# Side-chain replacements in a minibinder against a TetR-type protein

The target is an HTH TetR-type domain-containing protein from Paenibacillaceae, possibly one domain of it: MNQPPKRSPGRPRKLDADDPQTELIIMRAASAAFMQYGYEKVSLIHIAEQCKVTKATLYYYFDNKANLFARSVIRMFNNVAGHVGRYLTMDLPLKDRLTAMAKVQMGNQFGEFETLMKEASSHLTALQINEIREAEKAIHHIMADTFQTEINRGTLKPSLHPMVLSLAFASMVMLGTREMLLELYSGDLDGAAEAVVELFWTGAGKKL

The starting design is a minibinder of 65 residues: MSVKLSDKQAKKLFFGFLMFLFYEPGEEPSPETLSIAVNFFLSKFGKKYLTKKQIKEFKKEFAKK

Binder helix 1 and the loop after it lie along the target's helical stretch from R75 to R86 and reach V104 to N108. Binder helix 2 crosses the target helix running through I25 to Q36, and its far end joins the binder's N-terminal region against target residues between E179 and D190.

All structures and outcomes here are computed, with each effect judged by comparing predicted interfaces, and nothing is measured. Each trial modifies the current lead, the best design so far, and is compared with it.

## Trial 1: F17→L

For the F17→L variant, the predicted strength of binding grows. Binder position 17, in helix 1, rests against target loop residue N108 both before and after the replacement. Farther away, binder I36 gains contact with target R28.

Leucine keeps the position hydrophobic but is smaller and more flexible than phenylalanine. It may fit more easily beside the loop, although the unchanged partner leaves the reason uncertain. The variant becomes the current lead.

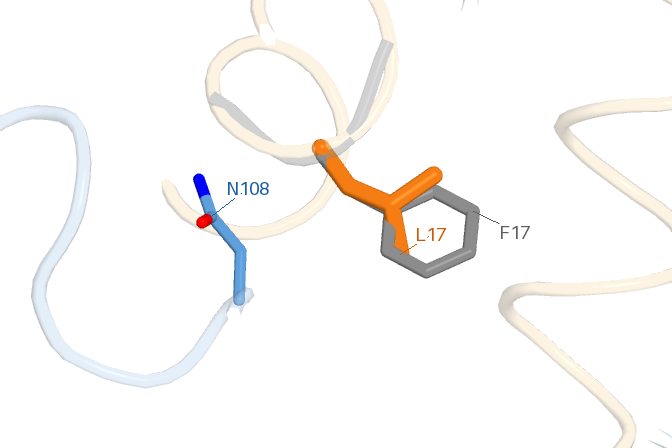
F17→L beside target N108, with the old side chain in gray, the new one in orange and target residues in blue. Here and below, any dashes link polar atoms that lie close in one sampled model; a bond that most other predictions lack is treated as absent in the text.

## Trial 2: Y49→I

As a result of Y49→I, predicted affinity decreases sharply. Binder Y49, in helix 2, lies against target L182. With isoleucine, the complex has no reliably predicted arrangement, so new contacts cannot be assigned.

Isoleucine is hydrophobic too, but it is shorter and branches close to the backbone. The reach or flat face of the tyrosine ring may be what this spot needs. Y49 stays.

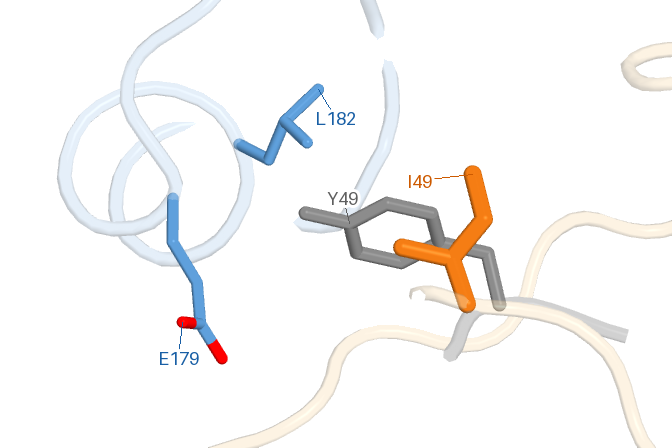
Y49→I, shown with target E179 and L182.

## Trial 3: E28→K and I36→F

The paired E28→K and I36→F replacements reduce predicted affinity for the target. Binder position 28 is in a loop and has no persistent target contact with either charge. In helix 2, binder I36 sits against target R28 and A29, whereas F36 keeps A29, leaves R28 and reaches Q50 and C51.

Backbone hydrogen bonds to target N79 move from binder M19 and F20 to L21 and F22. Binder M19 also loses its packing with target H83, while binder Y23 meets target R28. The larger ring may be shifting the binder, but this trial cannot separate its effect from the charge reversal. Neither replacement is kept.

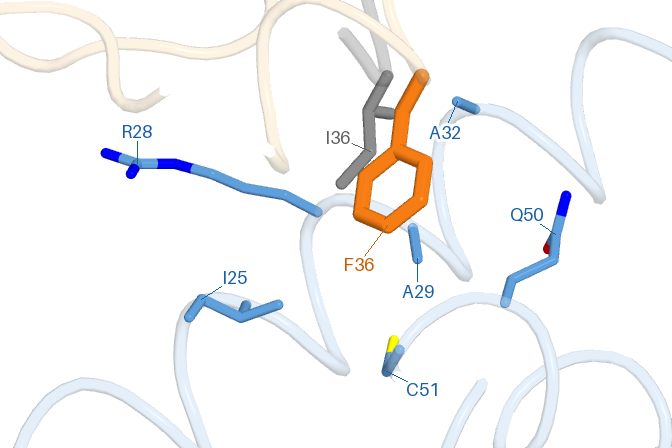
I36→F, shown with target I25, R28, A29, A32, Q50 and C51.

## Trial 4: F40→A

The F40→A variant's modelled binding underperforms the current lead. Binder F40, in helix 2, covers target A32, M35 and Q36. Alanine gives up that patch and touches target F110 instead.

Binder L17 and F22 also meet F110, and binder I36 reaches target Q50. Meanwhile, binder M19 loses its hydrogen bond to target N79 and its packing with H83, and binder L21 leaves target M76. Removing the ring seems to let the interface settle into a poorer fit. F40 is retained.

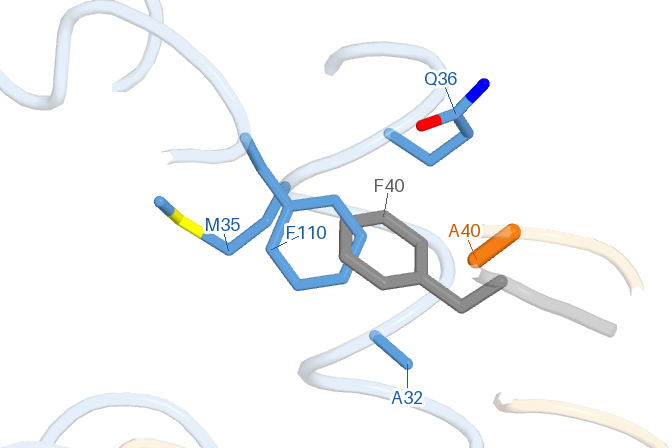
F40→A, shown with target A32, M35, Q36 and F110.

## Trial 5: F40→D

For the F40→D variant, the predicted strength of binding shrinks greatly. Of the ring's target partners, aspartate keeps only Q36. Binder M19 and F20 lose their backbone hydrogen bonds to target N79, and binder F22 no longer lies against target R28. New contacts, including a hydrogen bond from binder Y49 to target E183, do not compensate.

Aspartate brings a charge that is costly to shield from water next to nonpolar A32 and M35, which may explain why it fares even worse than alanine. The current lead stands.

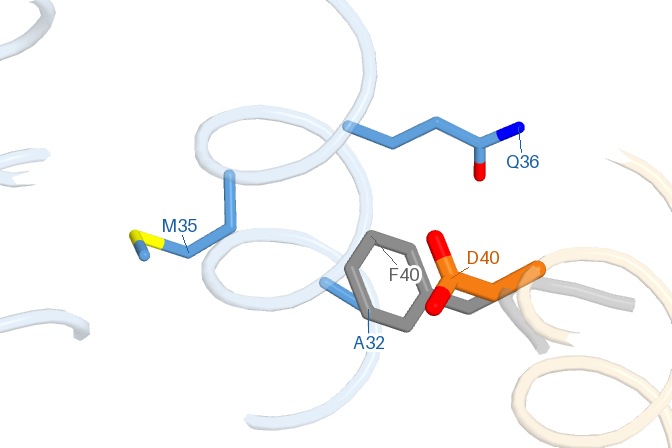
F40→D, shown with target A32, M35 and Q36.

## Trial 6: L17→A

As a result of L17→A, computed affinity decreases. The leucine's packing against target N108 gives way to a backbone hydrogen bond with the same residue. Binder Q9 also loses a hydrogen bond to the backbone of target S186, and binder F40 loses touch with target Q36.

Smaller is therefore not always better at position 17, where a methyl group probably leaves too much space unfilled. L17 stays.

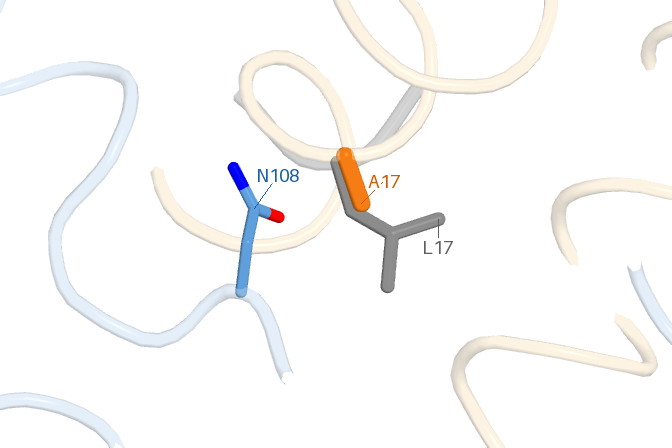
L17→A, shown with target N108.

## Trial 7: L17→M

The L17→M replacement is about neutral with respect to predicted affinity. Methionine nestles against target N108 as leucine does, and the two have similar volumes.

Together with the phenylalanine and alanine results, this suggests that binder position 17 suits a medium-sized, nonaromatic hydrophobic side chain. With no clear gain, the current lead keeps leucine.

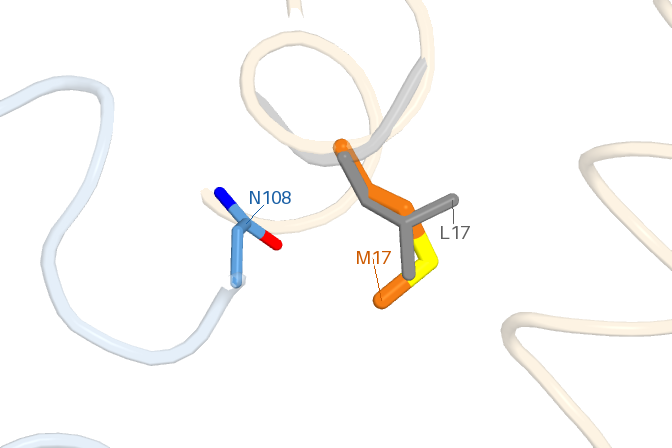
L17→M, shown with target N108.

## Trial 8: F20→L and A63→G

With F20→L and A63→G together, modelled binding outperforms the current lead. Binder F20, in helix 1, contacts target V80, H83, Y87, V104 and Q105, and its backbone hydrogen-bonds to N79. L20 keeps V80 and Q105 and adds N108, while the other contacts drop out of this model. Binder position 63, in the C-terminal loop, has no lasting target contact as either alanine or glycine.

Leucine may fit this partly polar hollow more comfortably despite touching less of it. However, no variant isolates either replacement, so the gain belongs to the pair. Both carry forward into the new current lead.

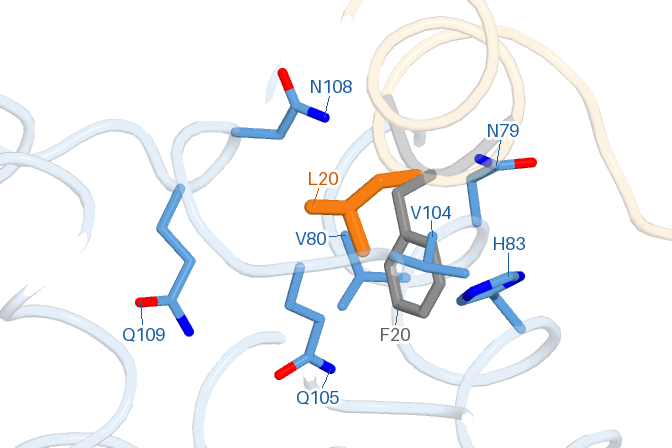
F20→L, shown with target N79, V80, H83, V104, Q105, N108 and Q109.

## Trial 9: I36→F

For the I36→F variant, the predicted strength of binding shrinks markedly. This time the phenylalanine keeps target R28 and A29 and spreads to I25, Q50 and C51. One helical turn away, binder F40 loses contact with target A32.

The ring plausibly props helix 2 away from its best fit. This agrees with trial 3 and shows that, in this background, I36→F is unfavorable without any change at binder position 28. I36 stays.

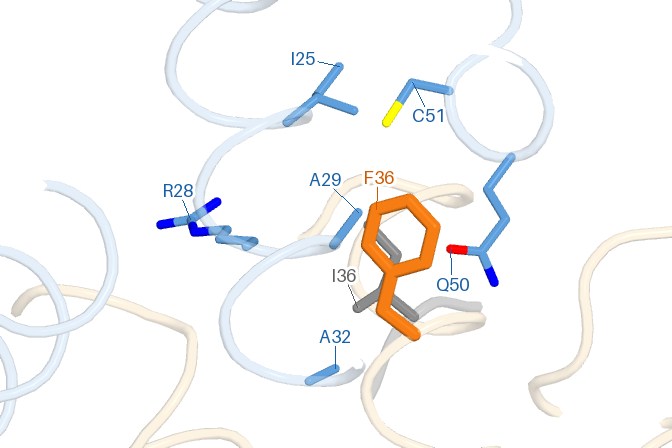
I36→F, shown with target I25, R28, A29, A32, Q50 and C51.

## Trial 10: E32→W and S43→V

As a result of E32→W and S43→V, predicted affinity decreases steeply. Both positions are in binder helix 2. E32 touches only target I25, while W32 also reaches P12 through L15, C51 and K52, and hydrogen-bonds to the backbone of R13. Position 43 meets target Q36 as either serine or valine.

Binder L17 and L20 both lose target N108 and binder I36 loses target R28, although binder L21 gains target F110. Tryptophan may draw the binder toward a new patch at the expense of the established one. Valine also removes a hydroxyl and is less suited to a helix than many nonpolar residues, so either change could contribute. Both are dropped.

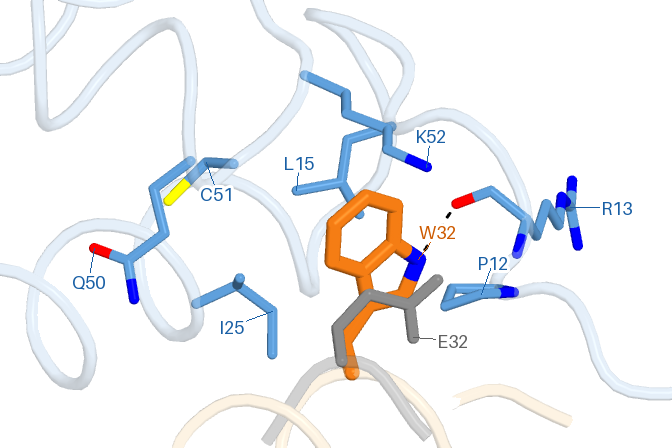
E32→W, shown with target P12, R13, L15, I25, Q50, C51 and K52.

## Trial 11: L5→V and L21→A

The L5→V and L21→A replacements together greatly reduce predicted affinity for the target. Binder L5, in the N-terminal loop, sits against target G187, whereas valine only grazes G187 and L182. In helix 1, binder L21 meets target M76, but alanine touches F110 instead.

Binder Q9 loses both its hydrogen bond and its packing with target G187, and binder L17 trades target N108 for F110. Small gains elsewhere do not offset this. Both replacements shorten a hydrophobic side chain and probably loosen the fit, but their shares cannot be separated. Both leucines remain.

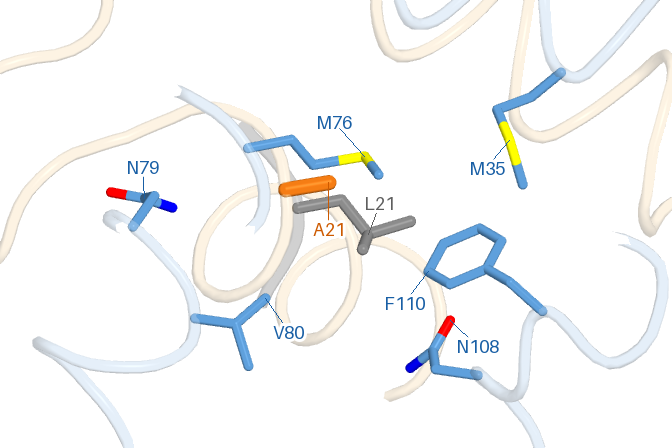
L21→A, shown with target M35, M76, N79, V80, N108 and F110.

## Trial 12: V3→K

The V3→K variant's computed binding underperforms the current lead. Binder V3, in the N-terminal loop, tucks against target E183 and S186. Lysine merely brushes E183 and forms no salt bridge with it.

An opposite charge nearby does not guarantee a pairing, and here a compact side chain appears more useful than a long, mobile one. V3 is kept.

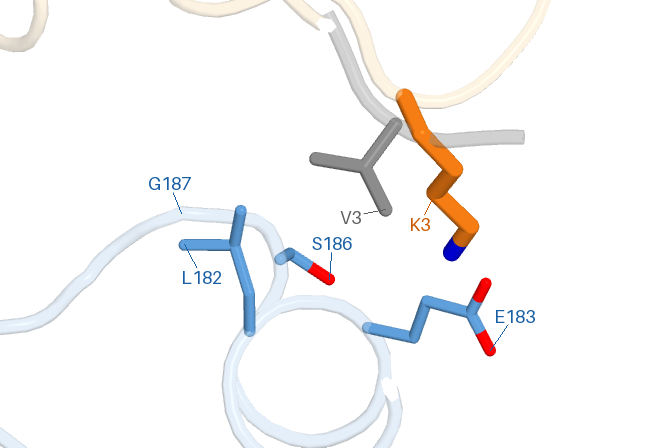
V3→K, shown with target L182, E183, S186 and G187.

## Trial 13: F40→Y

For the F40→Y variant, the predicted strength of binding persists at about the same level. Tyrosine covers target A32, M35 and Q36 just as phenylalanine does, and its hydroxyl adds no evident interaction.

Since alanine and aspartate both fall short, the shared aromatic ring is the likely asset at binder position 40. The current lead keeps phenylalanine.

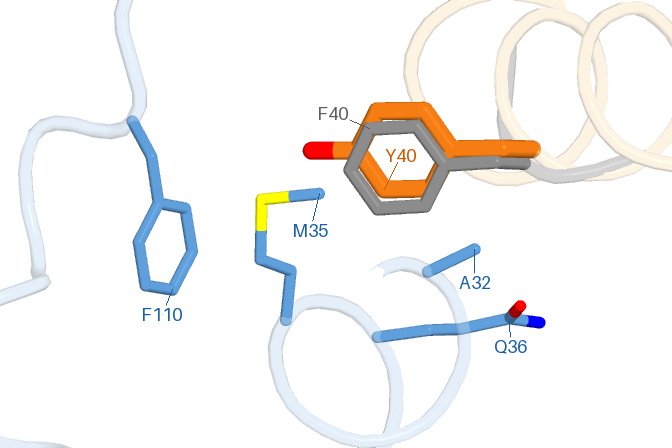
F40→Y, shown with target A32, M35, Q36 and F110.

## Trial 14: K64→L

With K64→L, predicted affinity roughly holds. Binder K64, in the C-terminal loop, has no consistent target partner, and leucine makes only a glancing contact with target K52.

A hydrophobic side chain this peripheral probably buries too little surface to matter. The replacement is not carried forward.

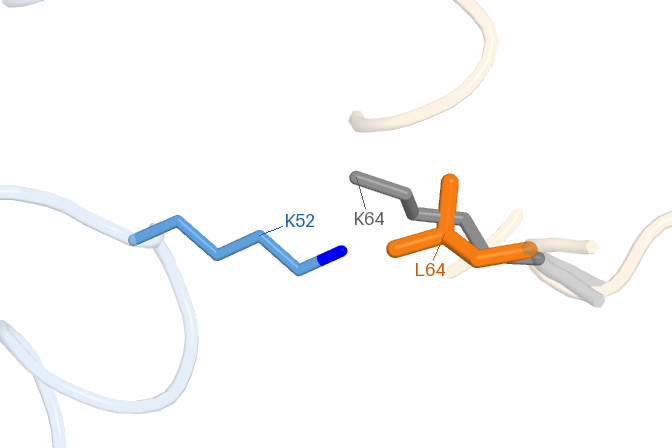
K64→L, shown with target K52.

## Trial 15: Y23→V

The Y23→V replacement enhances predicted affinity for the target. In the current lead, binder Y23, in the loop after helix 1, only skims target R28 and N79. With valine, the backbone at this position hydrogen-bonds to target N79 and H83.

The starting design has these bonds even with tyrosine, so valine restores them. Its smaller, branched side chain may help the loop adopt a suitable shape in this background. The replacement is kept.

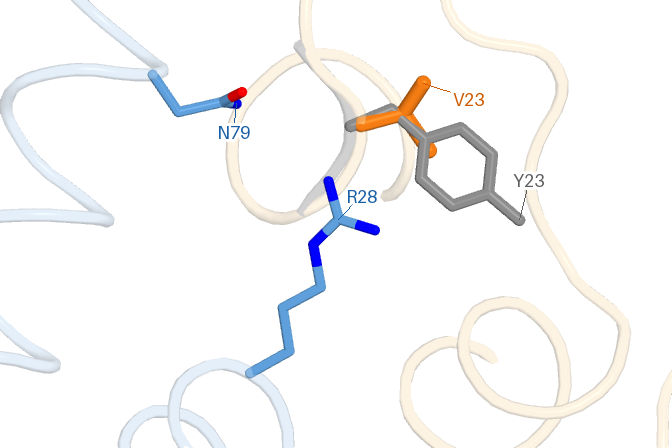
Y23→V, shown with target R28 and N79.

## The final design

The best design overall carries F17→L, F20→L, Y23→V and A63→G. Its modelled interface is confident, and it is predicted to bind far better than the starting design.

Final sequence: MSVKLSDKQAKKLFFGLLMLLFVEPGEEPSPETLSIAVNFFLSKFGKKYLTKKQIKEFKKEFGKK

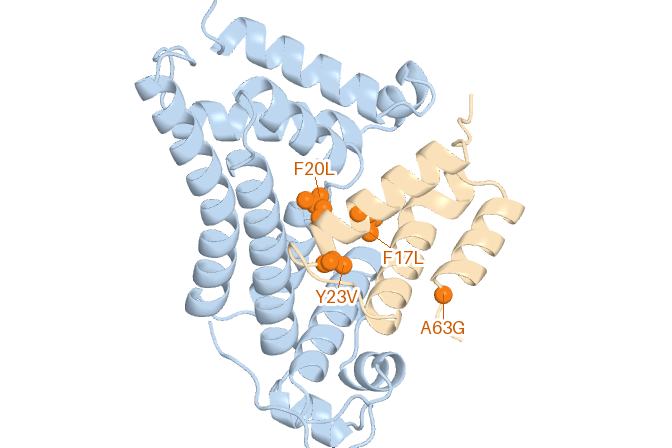
The whole final complex, with the target in pale blue, the binder in pale orange and side chains that differ from the start as orange spheres.

## What this target wants from a binder

The predictions favor moderate hydrophobic side chains on binder helix 1. Position 17 takes leucine or methionine against target N108. Leucine at 20, tested only alongside A63→G, meets target V80, Q105 and N108, and L21 covers target M76. The binder backbone from 19 to 24 hydrogen-bonds to target R28, R75, N79 and H83, with valine preferred over tyrosine at 23.

On helix 2, the models favor isoleucine over phenylalanine at 36, against target R28 and A29. They favor an aromatic ring at 40, over target A32, M35 and Q36, and tyrosine over isoleucine at 49, beside target L182. Near the N-terminus, binder V3, L5 and Q9 hold the target surface around E183, S186 and G187. Binder K12, E27 and K48 form salt bridges with target D190, R28 and E179, respectively, though their value is untested.

The predictions argue against alanine at binder position 17, alanine or aspartate at 40, and lysine at 3. They also disfavor shortening L5 and L21 together, or combining W32 with V43. Throughout, a side chain that preserves its neighbors' fit tends to fare better than one that simply touches more of the target.